The target is a DUF1934 family protein from Traorella.

Target sequence: MKYKVLVKQKNLNTKEEDLLCNEILELERNVYDFHFSFEEKKPFNGKVEIKGNESNCTISRNAENKSTLNFVLKQKTKGQIESEYGMMEIDLYTRHYDQKKESIVLIYDVMHEEEVIESYRMSIKIKKVV

Starting binder sequence: MRRRTRRERRLARRSVRALKLAFRHMRRLRREAREAYAAGELTPEAFAEIIREAGWLIGINLETVHRLLEEARR

Predicted structure:
Amino acid sequence: MKYKVLVKQKNLNTKEEDLLCNEILELERNVYDFHFSFEEKKPFNGKVEIKGNESNCTISRNAENKSTLNFVLKQKTKGQIESEYGMMEIDLYTRHYDQKKESIVLIYDVMHEEEVIESYRMSIKIKKVV
Amino acid sequence: MRRRTRRERRLARRSVRALKLAFRHMRRLRREAREAYAAGELTPEAFAEIIREAGWLIGINLETVHRLLEEARR
């Protein structure tokens, strides 16, 4: 089934916003479950996979670096980033994860030494195409 | 878990500041590279190299902080 998928991410420290996806994608959606992939817009060259349910979300990127970020509402989790210079692990904290019928809003922090380094708001809109 | 000394707490705060600066530099490099690419001044390959360099700068900063904290314990 076809859905219009809009993915945006805002850096809450700088207020800069990136449009990551604005495409019609073939995917299956079951109430709160979602799973889709898209190619990043040039000049980026990665493939992004986003998978989630009512309370959890995983975002993976495969490009010059491989990364996997896991989000669980109100929990500190790990993100892993593999590069040619080695494996790097970061701490993540999910402040907000709100899923509705046509949208998901995720607010999370990148952390170090129990301090917030950078914060982001991601919005995902998934609307069935008539 | 043991109590941290004043020196260890100071170095921990410095490590946070160092990482914030590294993320700022990464954002600047990414923005400048996007602008150069949009202007036709970079190939996709050159853009990818700059992005790898930005990620490497973050890795170096984390390794440096870890080394400094280990030295402070001696």

All structures and outcomes here are computed predictions, not laboratory measurements.

## Round 1

In the binder, K20 rests on target I117, L62 rests on target M88, and I58 has no stable partner. What do K20→Y, I58→F and L62→Y do?

Prediction: Binding is impaired. The variant has no reliable pose to explain why, and the starting sequence remains the working design.

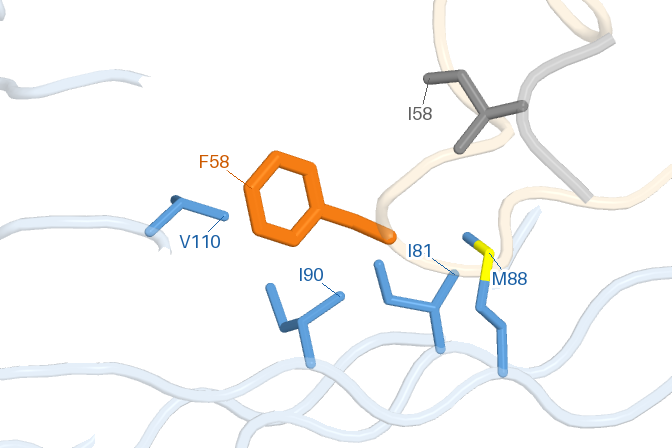
I58→F on the earlier pose, with the old side chain gray, the new one orange, and target I81, M88, I90 and V110 blue. Throughout, dashed lines are the polar contacts of just the one model drawn; the discussion ignores those that don't recur across predictions.

## Round 2

Binder L62 touches target M88, while W56, L57 and E70 make no lasting contact. How do W56→Y, L57→P, L62→F and E70→A fare?

Prediction: They improve binding and enter the working design. In a shifted pose, loop residue Y56 meets target L20 and F44, while P57 lies against target Q9, D18 and L20. F62, in helix 3, reaches target I81 and I90. Better hydrophobic packing may explain the gain, though no edit is isolated.

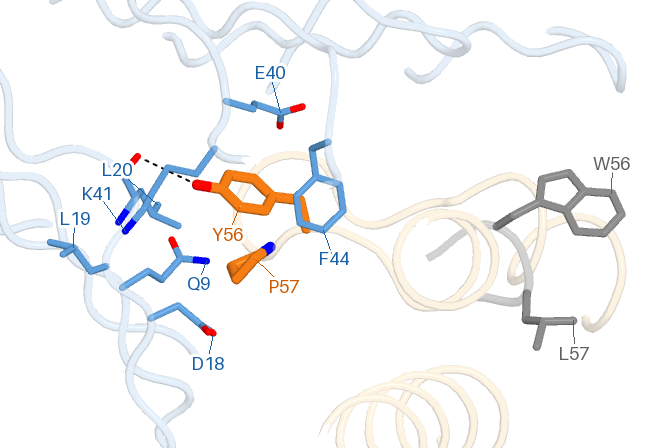
L57→P and W56→Y near target Q9, D18, L20 and F44.

## Round 3

Y56 covers target L20 and F44, P57's backbone hydrogen-bonds to target Q9, and A54 has no partner. What follows from A54→P, Y56→R and P57→L?

Prediction: These edits impair binding and are dropped. The pose moves, R56 only grazes target Y85, and L57 loses contact. Proline may also distort helix 2.

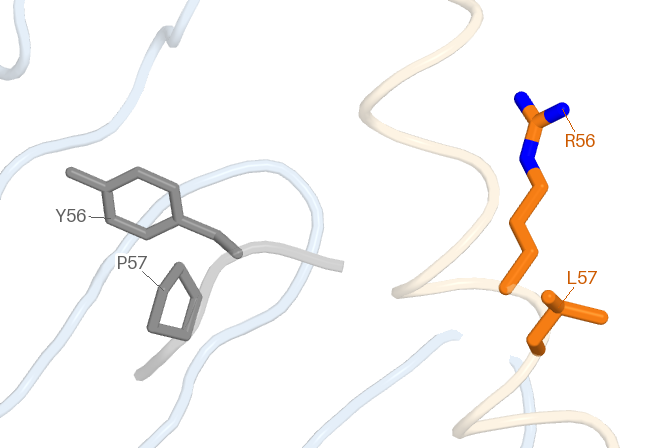
Y56→R and P57→L, with no target residue close enough to draw.

## Round 4

Along helix 1, L19 touches target H112 and I117, while R27 and R30 form salt bridges with target E118 and D18, respectively. What about L19→Y, R27→M and R30→P?

Prediction: Binding is greatly impaired, and the working design stands. No dependable pose emerges. Removing positive charges and placing proline within a helix are both plausible causes.

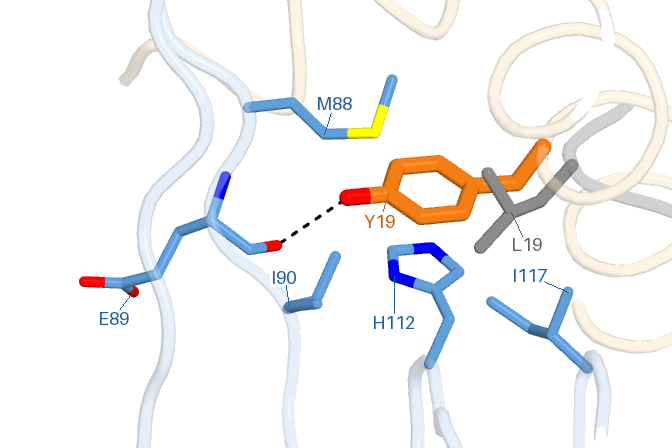
L19→Y near target M88, H112 and I117.

## Round 5

Loop residue I58 sits against target L20, V48, I59 and M122, while binder L11 and L21 lack partners. What happens with L11→E, L21→A and I58→G?

Prediction: Binding improves greatly, and all three edits are kept. The loop's backbone now hydrogen-bonds from P57 to target Y120, G58 to target Q9, and G59 to target Y108. Glycine's small size and flexibility may let the loop settle closer, although the other edits could contribute.

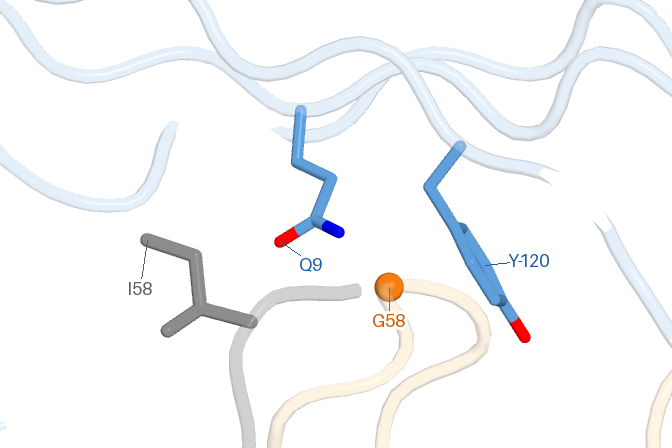
I58→G beside target Q9 and Y120.

## Round 6

V16, L19 and F23 line the target stretch from H112 to E118, and E63 pairs with target R61. How does binding respond to V16→P, L19→E, F23→M and E63→R?

Prediction: It is severely impaired, so the edits are discarded. The binder docks differently, with E19 and M23 against target M88, and R63 paired with target E64 and E84. Proline and a new charge probably disrupt helix 1's hydrophobic face.

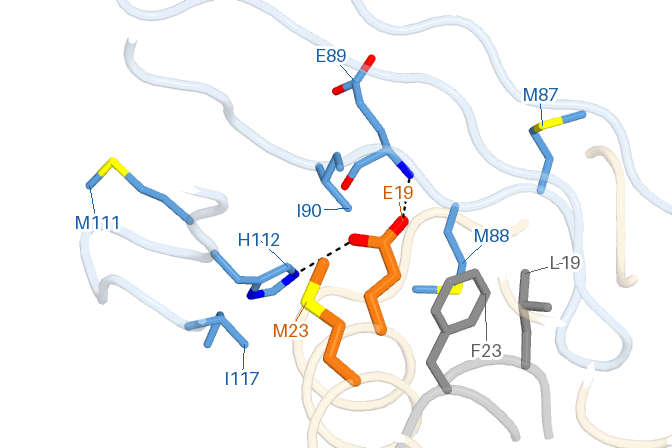
F23→M and L19→E near target M88, I90, H112 and I117.

## Round 7

In helix 2, I51 leans on target P43 and F44. What does I51→M do alone?

Prediction: It impairs binding, so I51 stays. Methionine holds target F44 but not P43, and the hydrogen bond from P57 to target Y120 disappears. The longer side chain may seat this design a little differently.

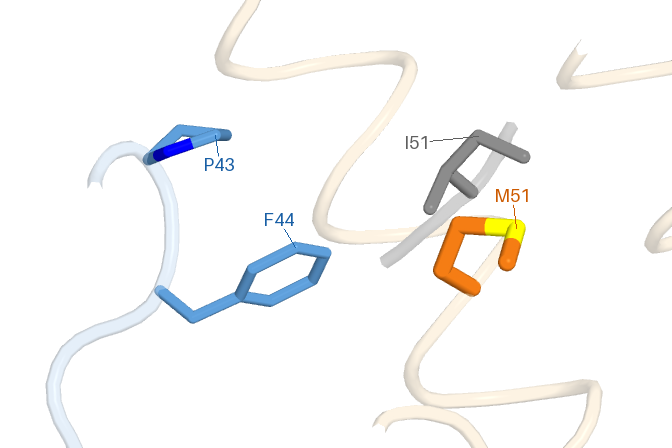
I51→M beside target P43 and F44.

## Round 8

Y56 contacts target L20, E40 and F44, G58 bonds to target Q9, and A70 touches target Y85. What comes of Y56→K, G58→I and A70→E?

Prediction: The set strongly impairs binding and is left behind. K56 merely brushes target F44. I58 regains hydrophobic contacts, but the loop's backbone bonds to target Y108 and Y120 vanish, suggesting that bulk here cannot replace a close backbone fit.

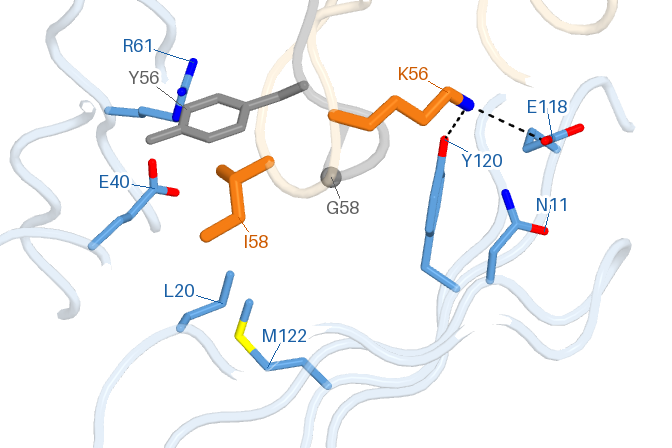
G58→I and Y56→K near target L20, E40, R61 and M122.

## Round 9

Y56 and A70 sit as before, P57 bonds to target Y120, and F62 nestles among target L69, I81, I90 and V110. What if the edits are Y56→W, P57→L, F62→M and A70→E?

Prediction: Binding is heavily impaired, and none is kept. W56 moves to target Q9 and R61, M62 retains only target I81 of its former partners, and G59 loses target Y108. Both the loop and helix 3 appear to be displaced.

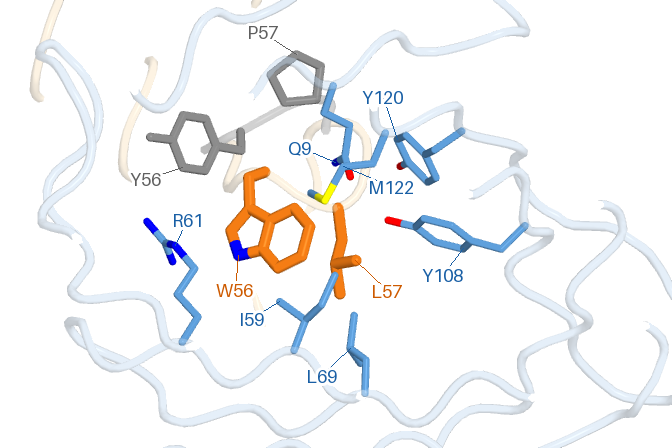
Y56→W and P57→L near target Q9, R61, L69 and Y108.

## Round 10

V65, in helix 3, has no persistent contact with the target. Does V65→A matter?

Prediction: It improves binding and joins the working design. Alanine has no stable partner either, so the contacts do not explain the gain.

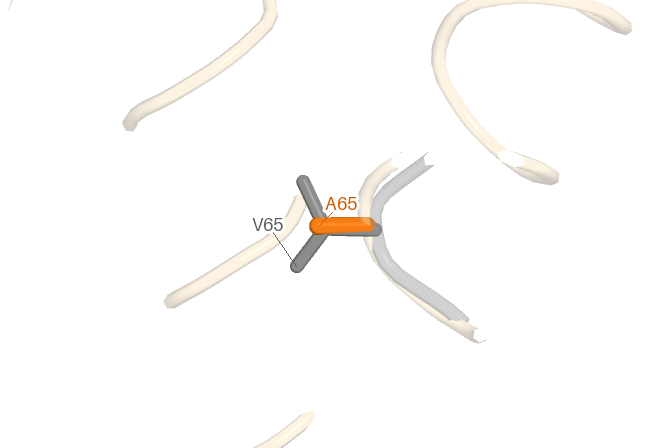
V65→A, with no target residue near enough to show.

## Round 11

P57 now rests on target L20. What is the effect of P57→L by itself?

Prediction: Binding is sharply impaired, and proline stays. Leucine still touches target L20, but G59 loses its bond to target Y108 and I60 leaves target V48. Proline's rigid ring probably shapes the loop for its neighbours.

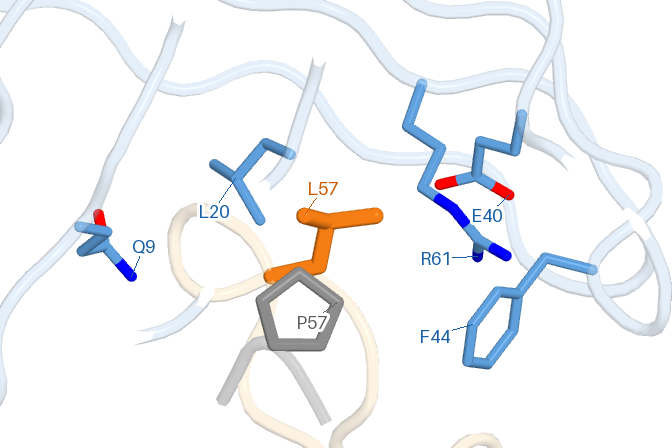
P57→L near target Q9, L20, E40 and R61.

## Round 12

A48 touches target P43, G59 bonds to target Y108, F62 occupies its hydrophobic patch, and H66 bonds to target S83. How do A48→H, G59→F, F62→I and H66→I perform?

Prediction: Together they impair binding and are set aside. F59 finds hydrophobic partners, including target V48 and M122, but both hydrogen bonds go and I62 reaches only target V110. The new packing seems not to cover these losses.

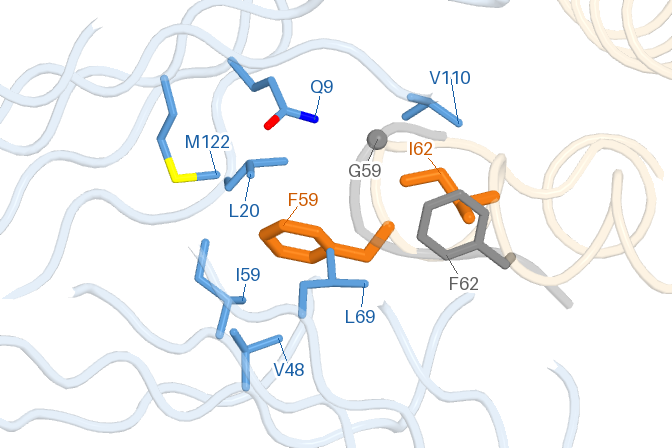
G59→F and F62→I near target V48, L69, V110 and M122.

## Round 13

R4 pairs with target E113, R27 pairs with target E118, and Y56 lies on target F44. What do R4→K, R27→T and Y56→K bring?

Prediction: They impair binding greatly, leaving the working design unchanged. The pose is too uncertain to read, though losing the charge at 27 or the ring at 56 could be responsible.

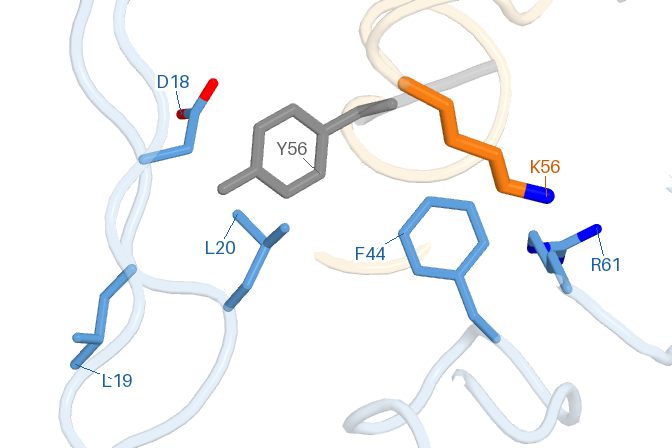
Y56→K on the earlier pose, near target D18, L20 and F44.

## Round 14

Binder R24 has no partner, I51 touches target F44, and binder L69 skims target M88. Where do R24→A, I51→M and L69→Y lead?

Prediction: Binding improves, and all three are carried forward. Y69 hydrogen-bonds to target H112, while M51 remains on target F44. Since I51→M alone was unfavorable earlier, tyrosine is a plausible source of the gain, but this round cannot separate the edits.

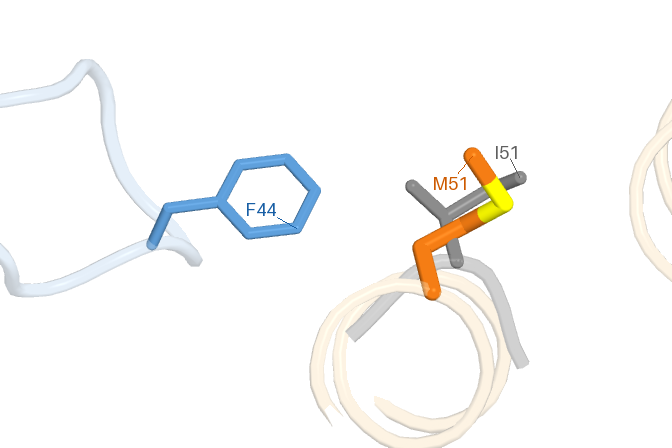
I51→M beside target F44.

## Round 15

Y69 reaches from helix 3 to hydrogen-bond with target H112. What does Y69→N change?

Prediction: The edit strongly impairs binding, so tyrosine is retained. Asparagine makes no lasting contact. Although it can form hydrogen bonds, it is probably too short to span this gap.

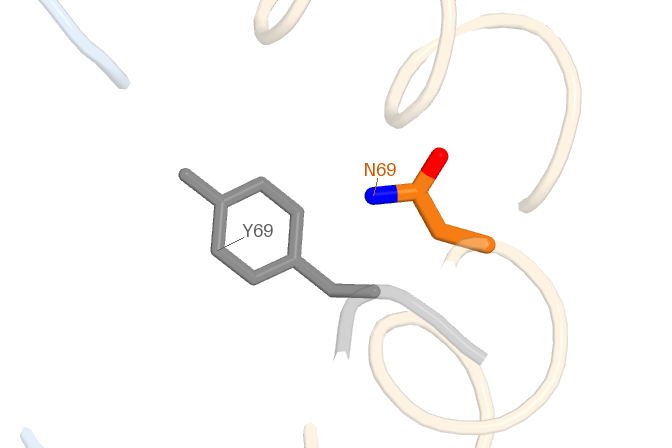
Y69→N, with no target residue within drawing range.

## Round 16

R34 forms salt bridges with target E16 and D18, M51 touches target F44, and N61 hydrogen-bonds to target R61. What results from R34→A, M51→R and N61→A?

Prediction: Binding is severely impaired, and the edits are dropped. None of the new residues holds a contact, and I60 loses its backbone bond to target S67. Charged, hydrophobic and polar losses may all contribute.

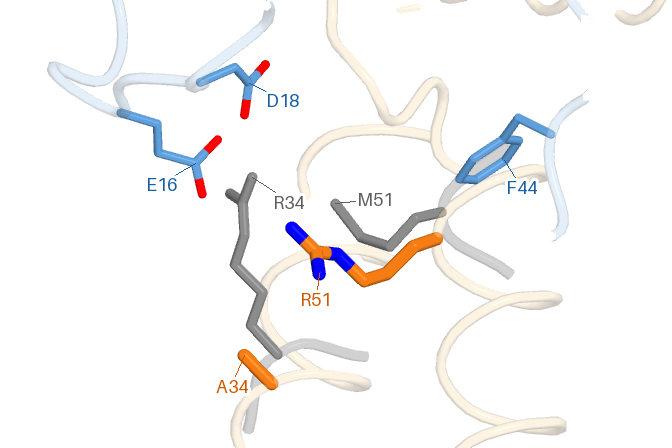
M51→R and R34→A with target E16, D18 and F44.

## Round 17

S15 bonds to target H112, A48 sits on target P43 and F44, and G59 bonds to target Y108. How do S15→K, A48→S and G59→Y turn out?

Prediction: They greatly impair binding and are not adopted. K15 bonds to the backbone of target E89 instead, and S48 loses target F44. Y59 meets target L20, E40 and V48 but gives up the backbone bond, perhaps because its ring repositions the loop.

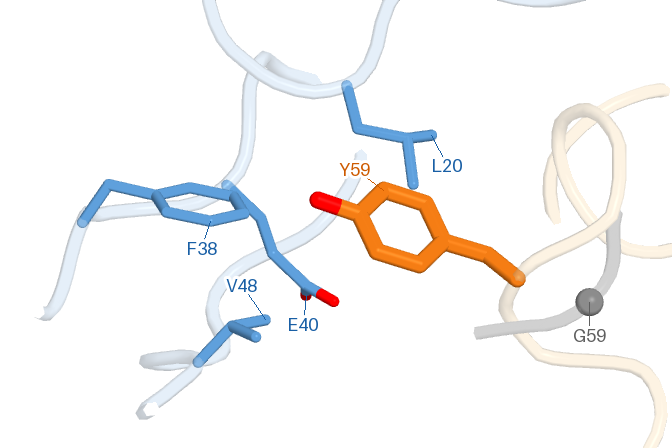
G59→Y near target L20, F38, E40 and V48.

## Round 18

A48 and G59 sit as before, Y56 touches target D18 and F44, and E63 lies near the like-charged target E64. What happens with A48→F, Y56→I, G59→I and E63→I?

Prediction: Binding is impaired, and the working design holds. I59 keeps the bond to target Y108 and I63 removes the charge clash, but M51 leaves target F44 and P57 leaves target L20 and E40. Added bulk may unseat these neighbours.

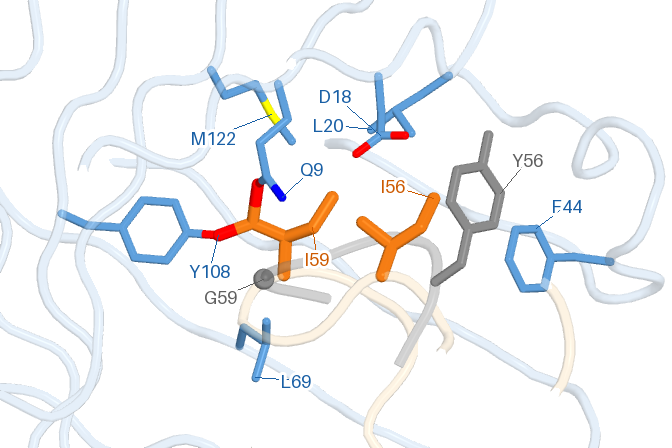
G59→I and Y56→I near target D18, F44, Y108 and M122.

## What the predictions favor

The best design comes from round 14 and is predicted to bind far better than the start. It carries L11→E, L21→A, R24→A, I51→M, W56→Y, L57→P, I58→G, L62→F, V65→A, L69→Y and E70→A.

Final sequence: MRRRTRRERREARRSVRALKAAFAHMRRLRREAREAYAAGELTPEAFAEIMREAGYPGGINFETAHRLYAEARR

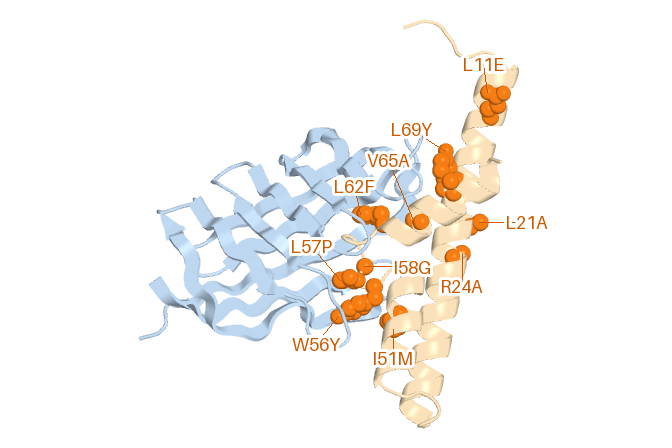
The final complex, with the target pale blue, the binder pale orange, and side chains that differ from the start as orange spheres.

The predictions favor a closely fitting binder loop: tyrosine at 56 against target F44, proline at 57, and glycines at 58 and 59 whose backbones bond to target Q9 and Y108. Next to them, I60 supplies hydrophobic packing and N61 a hydrogen bond to target R61. In helix 3, they favor phenylalanine at 62 among target L69, I81, I90 and V110, alanine at 65, histidine at 66 by target S83, and tyrosine at 69 reaching target H112. Single edits support P57, A65 and Y69, while the rest depend on contacts and grouped edits.

In helix 1, the favored designs keep hydrophobic V16, L19 and F23 around target H112 and I117, and arginines at 27, 30 and 34 facing the acidic target residues E16, D18 and E118. Nonpolar residues at 48 and 51 cover target P43 and F44. The predictions argue against replacing P57 or swapping Y69 for a short polar residue and, less directly, against bulk at 58 or 59, positive charge at 51 or 56, and proline within the helices.